# Nanobody mutants against a Pirellulaceae carboxypeptidase regulatory-like domain-containing protein

Target sequence: MLAGCEEAKPGLKGVQGKVTVDGQPAPEGSQVSFNLVGGSYSFTTRTSATGEYSYLPPPQAPLEAGEYEVAVLPPPSQTTTDETGLSIEVKTKGAPKNYGKFSDPKSSGIKATLGGEVITLDIAVET

Starting nanobody, numbered sequentially: QVQLQESGGGLEQPGGSLRLSCATSGVSVTYLDMGWYRQAPGKQRELVATFGTDGRRYYADFVEGRFTISRDNAKNTVYLQMNGLRPEDTAVYYCHAIRSFGEYYVSVHYWGQGTQVTVSS

Folding the sequences together gives this model.
């Protein structure tokens, strides 16, 4: 059996989709963060060269079910851990850009309910 | 499941000291980038100190040498020793952990519930 031959299974959890910025695929490495409402858990994944992202929970860190607020940030300018320790770098040397309201989970207007079957969430960022 | 439990907060006078503890379960602290953040009312959460998996330590400029982060691997606990406390250090202090999975290109973040530090004026 080849690795990576996977179909959606009952109870499989995760999220996938595509991010665009002003109608174009998000830059490779753009950060997509999912922040559990009312919880102490979040995760961040990165877009591919085509703006696609996927999150399949690592076996060591199962997905916590619930409502999530989503934010999108541009790729970090270097590998530093700043204010939150997340891969979402809103404050790096060199004054990096962000995507305005879309870079704050509380203001982005983007929400997802995770913990059921894998969902597709396409995100359109406007700058 | 990774869980973080802070303790050691309380009320102090200026110039006093507190030691915050973050007891960690569900994974060895040696696999985590650990940190302390704080949030005062009406302010954004801000980084105080980090202890990386490689043992590197970082402190925010406002710490000015007054705080020390440390890790006790045998107790699976991270500490923040806070000396020379000032009224502006008044905040809820949060323990934070990042578990990175390079082969998955993801980071998972865990937060404690916070412990209140109050420094009277």
């Amino acid at each position: 059996m080849l690795a990576g031959c996977e179909e959606a299974k009952p109870g499989l959890k995760g999220v996938q989709g595509k991010v665009t910025v002003d109608g174009q695929p998000a830059p490779e490495g753009s950060q997509v963060s999912f922040n559990l409402v009312g919880g102490s858990y979040s995760f961040t994944t990165r877009t591919s060269a085509t703006g696609e992202y996927s999150y399949l929970p690592p076996p060591q860190a199962p997905l916590e079910a619930g409502e999530y607020e989503v934010a999108v940030l541009p790729p970090p300018s270097q590998t530093t851990t700043d204010e939150t320790g997340l891969s979402i770098e809103v404050k790096t040397k060199g004054a990096p850009k962000n995507y305005g309201k879309f870079s704050d989970p509380k203001s982005s207007g983007i929400k997802a309910t995770l913990g059921g079957e894998v969902i597709t969430l396409d995100i359109a960022v406007e700058t | 499941q990774v869980q973080l439990q802070e303790s050691g907060g309380g009320l102090e006078q200026p110039g006093g000291s507190l030691r915050l503890s973050c007891a960690t379960s569900g994974v060895s602290v040696t696999y985590l980038d650990m940190g302390w953040y704080r949030q005062a009312p009406g302010k954004q959460r801000e980084l105080v100190a980090t202890f990386g998996t490689d043992g590197r330590r970082y402190y925010a400029d406002f710490v000015e040498g007054r705080f020390t982060i440390s890790r006790d691997n045998a107790k699976n606990t991270v500490y923040l020793q806070m000396n020379g406390l000032r009224p502006e250090d008044t905040a809820v202090y949060y323990c934070h952990a990042i578990r990175s999975f390079g082969e998955y290109y993801v980071s998972v973040h865990y937060w404690g519930q916070g412990t209140q530090v109050t420094v009277s004026s």

All structures and binding effects described here, however plausible, are computed rather than measured.

## Arg99 to Trp

For Arg99 to Trp in the binder's CDR3, the model expects binding to rise. Arginine rests against target Gln60 alone, whereas tryptophan also covers Ala61, plausibly because its broad ring suits this uncharged stretch of loop. The binder shifts, and its Val108 loses contact with Ala61. This mutant becomes the template, the best design so far, on which further changes are made.

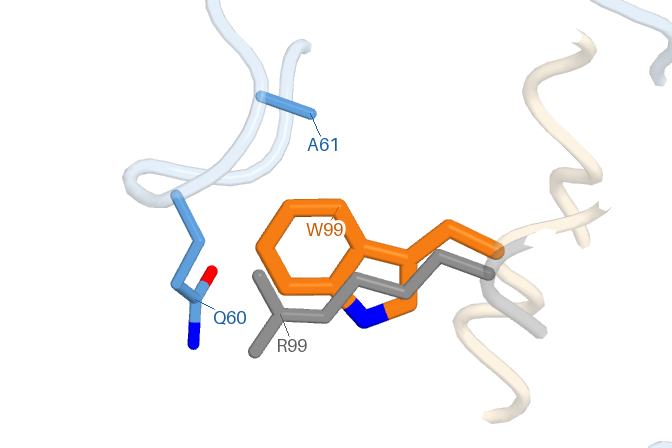
Arg99 to Trp beside target Gln60 and Ala61, with the old side chain gray, the new one orange and target residues blue. The close-ups each come from a single predicted structure, whose polar contacts are dashed; some don't hold up in repeat predictions, and the text doesn't count them.

## Tyr58 to Asn and Ser107 to Asn

Together, these changes leave the predicted hold on the target looser than the template's. Binder position 58, in CDR2, has no stable contact as either residue, and position 107, in CDR3, keeps its backbone hydrogen bond with target Thr44. The contacts do not explain the loss, and neither change is kept.

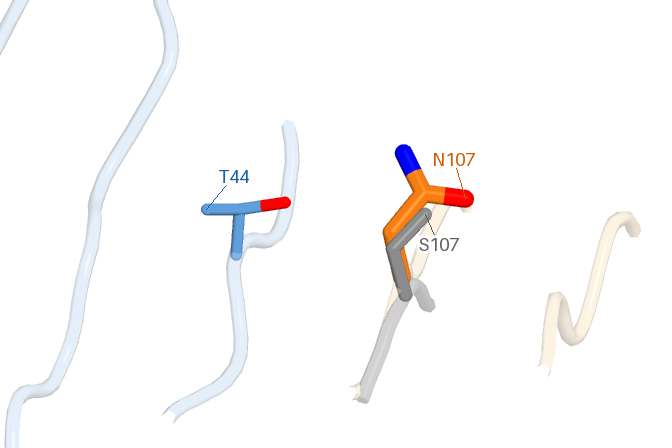
Ser107 to Asn beside target Thr44.

## Val106 to Thr

The modelled complex bearing Val106 to Thr in CDR3 is likely about as tight as the template's. Threonine, similar in shape to valine, still lies against target Tyr55, but its hydroxyl gains no hydrogen bond to the target here. The binder shifts, and its Tyr104 leaves target Pro58. The template stands.

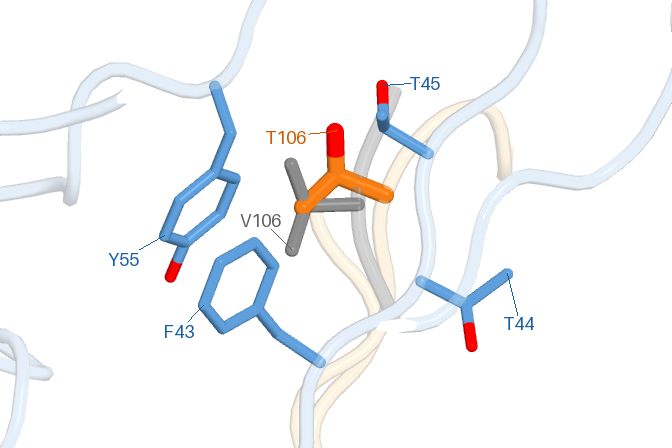
Val106 to Thr with target Phe43, Thr44, Thr45 and Tyr55.

## Phe101 to Tyr

The Phe101 to Tyr mutant is predicted to engage the target far less strongly than the template does. In CDR3, Phe101 nestles against target Pro58, Gln60 and Ala61, whereas the mutant cannot be placed reliably. Only a hydroxyl is added, suggesting that this site tolerates extra length or polarity poorly. Phenylalanine is retained.

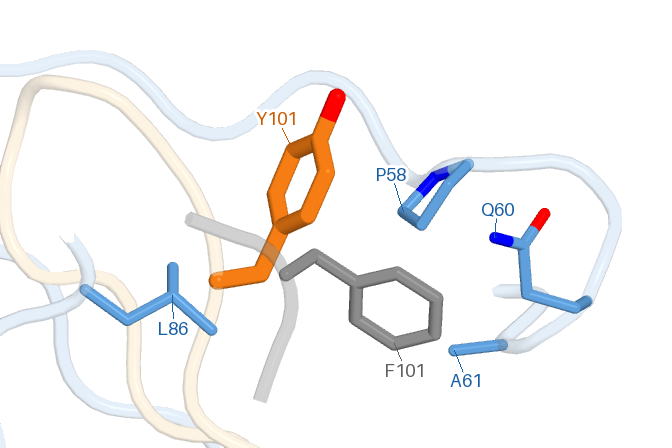
Phe101 to Tyr with target Pro58, Gln60, Ala61 and Leu86.

## Phe101 to Leu and Val108 to Pro

With these two CDR3 changes, the model expects binding to fall sharply. The template's Phe101 meets the target's Pro58 loop and its Val108 meets target Tyr41, but the mutant has no dependable binding mode. Proline may distort the backbone between binder residues 107 and 109, both hydrogen-bonded to a target strand, although this mutant cannot separate the two changes. Both are dropped.

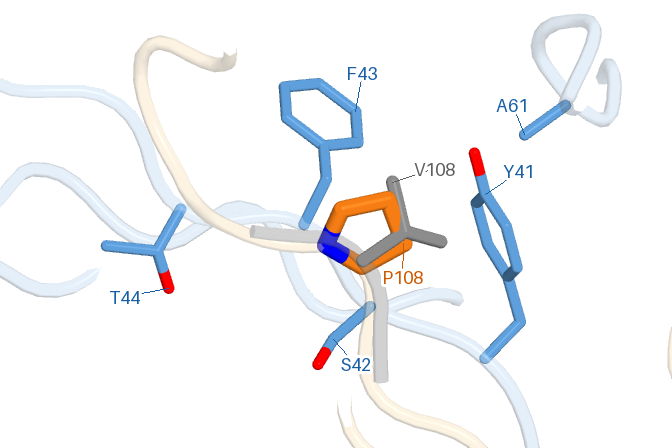
Val108 to Pro, laid onto the template's pose, with target Tyr41, Ser42, Phe43, Thr44 and Ala61.

## Phe51 to Asp, Ser107 to Asp and Tyr110 to His

These three changes loosen the computed hold relative to the template. Binder position 51, in CDR2, makes no lasting contact before or after. Although the binder shifts, Asp107 preserves the backbone bond with target Thr44, and His110 in CDR3 still touches target Tyr41. A smaller ring at 110, or loss of a phenylalanine that may support the nanobody's fold, could contribute, but neither is isolated. The template stands.

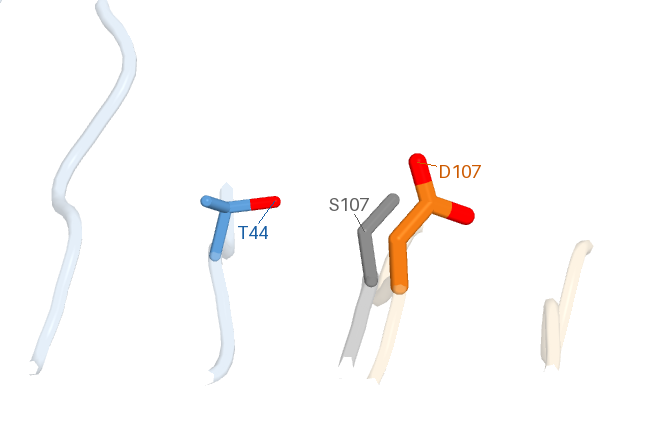
Ser107 to Asp beside target Thr44.

## Tyr58 to Ala and Phe101 to Arg

The modelled complex with these changes is likely far looser than the template's, and its arrangement is uncertain. Binder Tyr58 has no stable contact to lose, whereas Phe101 lies on target Pro58, Gln60 and Ala61. A long, charged arginine at that largely nonpolar site is the likelier cause, though the alanine may contribute. Neither is kept.

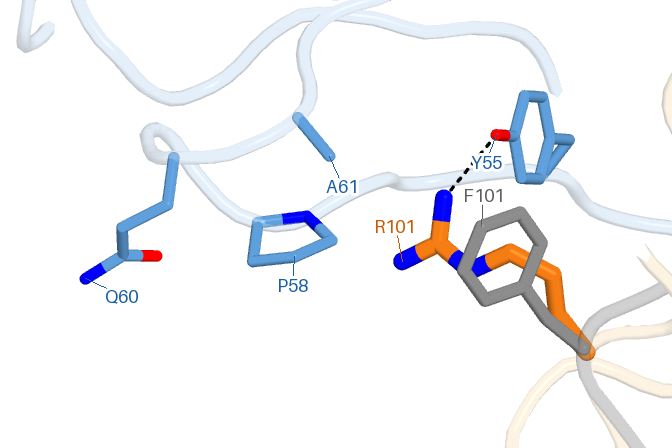
Phe101 to Arg with target Tyr55, Pro58, Gln60 and Ala61.

## Tyr104 to Arg

This CDR3 mutant is predicted to engage the target about as strongly as the template does. Tyrosine lies against target Leu56 and Pro58, while arginine only grazes target Arg46 and Ser87. As the binder shifts, its Tyr58 reaches target Thr84 and its Phe101 leaves target Gln60. Gains and losses may cancel, and tyrosine stays.

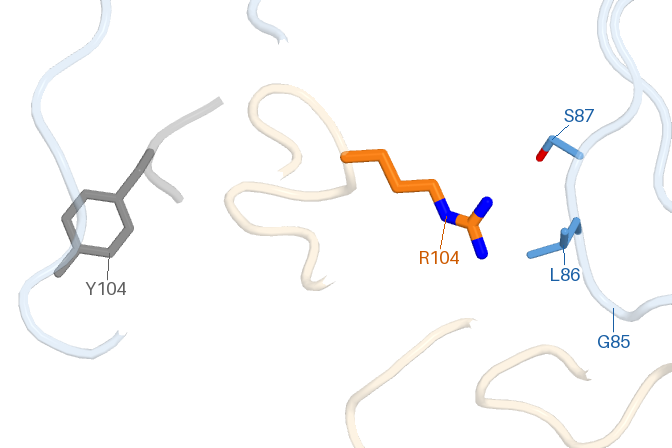
Tyr104 to Arg, with the template laid onto the new pose, near target Gly85, Leu86 and Ser87.

## Gly52 to Lys, Gly102 to Ala and Tyr105 to Trp

For this combination, the model expects binding to hold roughly steady. Binder positions 52 (CDR2) and 102 (CDR3) form no persistent contacts either way. Tyr105, also in CDR3, only brushes target Thr44, Thr45 and Arg46, whereas tryptophan packs against Arg46 and its backbone hydrogen-bonds to Thr45 and Arg46. The added contacts bring no net gain, for reasons that are unclear, and the template stands.

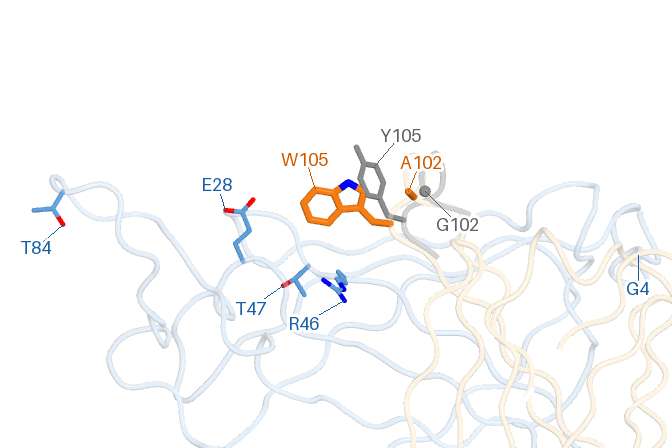
Tyr105 to Trp and Gly102 to Ala with target Gly4, Glu28, Arg46, Thr47 and Thr84.

## Ile98 to Lys and Ser107 to Asp

These CDR3 changes leave the predicted hold tighter than the template's. Position 98 has no regular target contact as either residue, and Asp107 maintains the backbone bond with target Thr44. Binder Tyr58 gains target Thr84, while binder Phe101 loses target Gln60. The new opposite charges might steady CDR3, but the contacts do not establish a cause. Both changes enter the template.

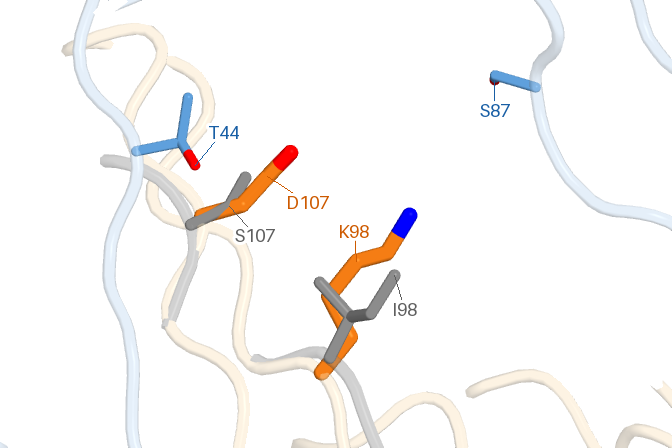
Ser107 to Asp and Ile98 to Lys with target Thr44 and Ser87.

## Gly52 to Tyr

The modelled complex bearing Gly52 to Tyr is likely little different from the template's. Neither residue makes a lasting target contact, so this CDR2 position appears to accept bulk without benefit. Glycine stays.

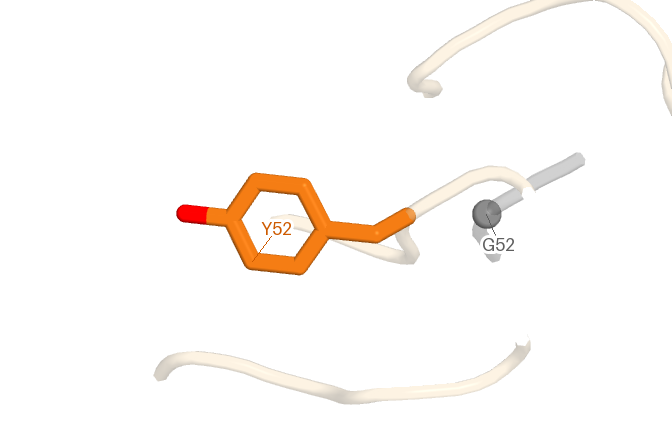
Gly52 to Tyr, with no target residue close enough to be drawn.

## Trp99 to Arg and Val108 to Pro

This mutant is predicted to engage the target far less strongly than the template does. Binder Trp99 covers target Gln60 and Ala61, and binder Val108 touches target Tyr41, but no reliable complex emerges once both are replaced. Because the starting nanobody docks with Arg99, suspicion falls mainly on proline, which is common to two such collapses. Both changes are discarded.

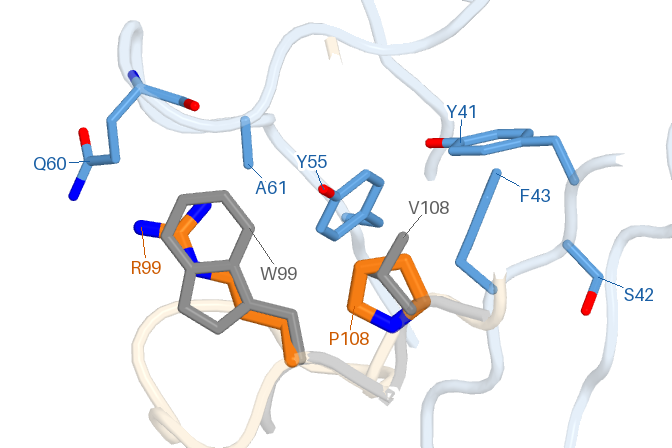
Val108 to Pro and Trp99 to Arg, laid onto the template's pose, with target Tyr41, Ser42, Phe43, Tyr55, Gln60 and Ala61.

## Val106 to Thr with Lys98 and Asp107 present

For Val106 to Thr on the current template, the model expects binding to rise. Valine touches target Thr45 and Tyr55; threonine keeps both, adds Phe43 and hydrogen-bonds to Thr45. Nearby, binder Tyr104 gains a backbone hydrogen bond to target Thr45 and contact with Tyr55, and binder Tyr105 pairs its backbone with target Arg46. The same change was neutral earlier, so Lys98 and Asp107 may position CDR3 where the hydroxyl finds a partner. Thr106 joins the template.

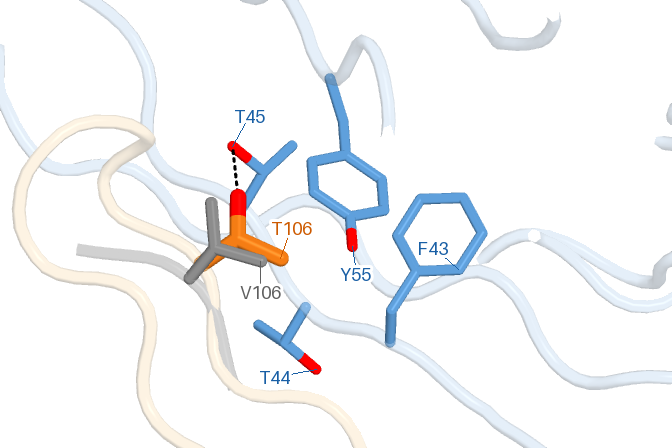
Val106 to Thr with target Phe43, Thr44, Thr45 and Tyr55.

## Ser100 to Thr, Phe101 to Leu and His109 to Tyr

These three CDR3 changes tighten the computed hold relative to the template. Position 100 remains without a stable contact, and Tyr109 keeps the backbone bond with target Ser42. Leu101 trades phenylalanine's contact with target Ala61 for Tyr55 while retaining Pro58, a plausible fit for a compact nonpolar side chain. Binder Thr50 loses target Thr84, and binder Tyr104 loses its bond to target Thr45. No single change can be credited, but leucine's acceptance here further implicates Pro108 in their earlier pairing. All three are carried forward.

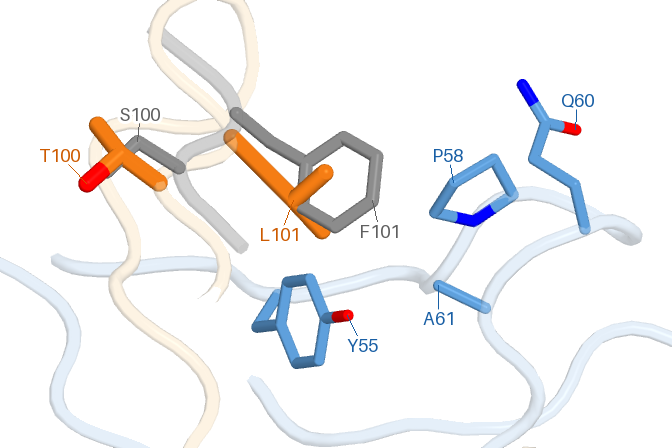
Phe101 to Leu and Ser100 to Thr with target Tyr55, Pro58, Gln60 and Ala61.

## Tyr109 to Asp and Tyr110 to Gln

The modelled complex with these changes is likely far looser than the template's. The binder shifts, yet Asp109 retains the backbone bond with target Ser42, and Gln110 still touches target Tyr41 while adding a hydrogen bond to Ser40. Losing two aromatic rings, or bringing a negative charge toward target Glu64, may outweigh that new bond. Neither change is kept.

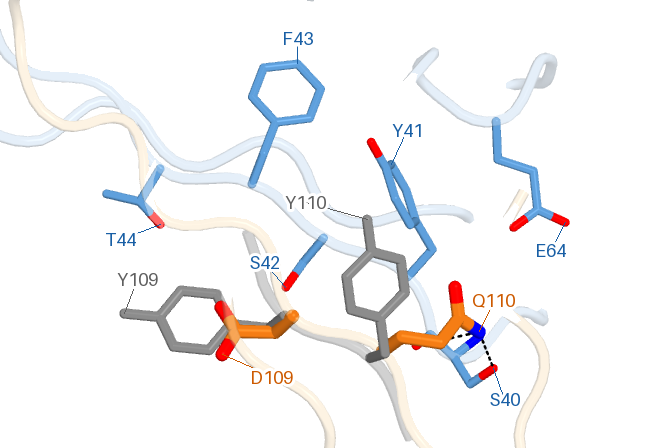
Tyr109 to Asp and Tyr110 to Gln with target Ser40, Tyr41, Ser42, Phe43, Thr44 and Glu64.

## The resulting design and the target's preferences

The best design carries Lys98, Trp99, Thr100, Leu101, Thr106, Asp107 and Tyr109. It is predicted to bind far better than the starting nanobody, with a confidently modelled interface.

Final sequence: QVQLQESGGGLEQPGGSLRLSCATSGVSVTYLDMGWYRQAPGKQRELVATFGTDGRRYYADFVEGRFTISRDNAKNTVYLQMNGLRPEDTAVYYCHAKWTLGEYYTDVYYWGQGTQVTVSS

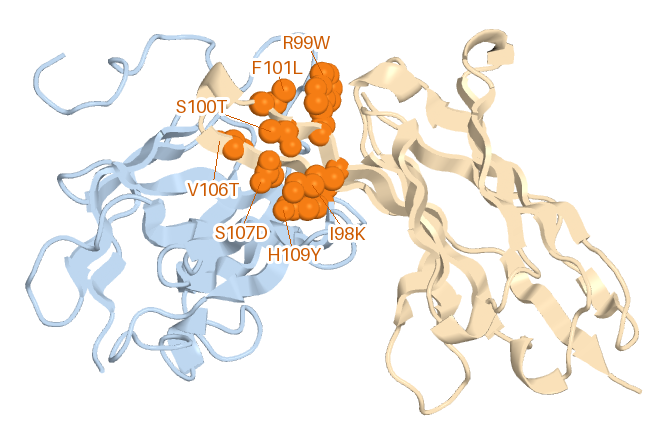
The final complex, with the target pale blue, the binder pale orange and side chains that differ from the start as orange spheres.

The predictions favor a CDR3 that runs along the target's strand. Binder residues 105, 107, 109 and framework Trp111 pair backbone to backbone with target Arg46, Thr44, Ser42 and Ser40, respectively. Between them, Thr106 supplies a small branched side chain that meets target Phe43 and Tyr55 and hydrogen-bonds to Thr45, a benefit seen only with Lys98 and Asp107 present. Binder Val108 and aromatic Tyr110 cover target Tyr41.

Along the target's loop, the predictions favor a broad ring at binder position 99, over Gln60 and Ala61, and nonpolar leucine or phenylalanine at 101, against Pro58. Binder Tyr104 also covers target Tyr55 and Pro58 but appears more replaceable, and CDR2 contributes only Tyr58, on target Leu86.

The model disfavors tyrosine at binder position 101. On the evidence of combined changes, it also argues against arginine there, proline at 108, and exchanging both tyrosines at 109 and 110 for aspartate and glutamine.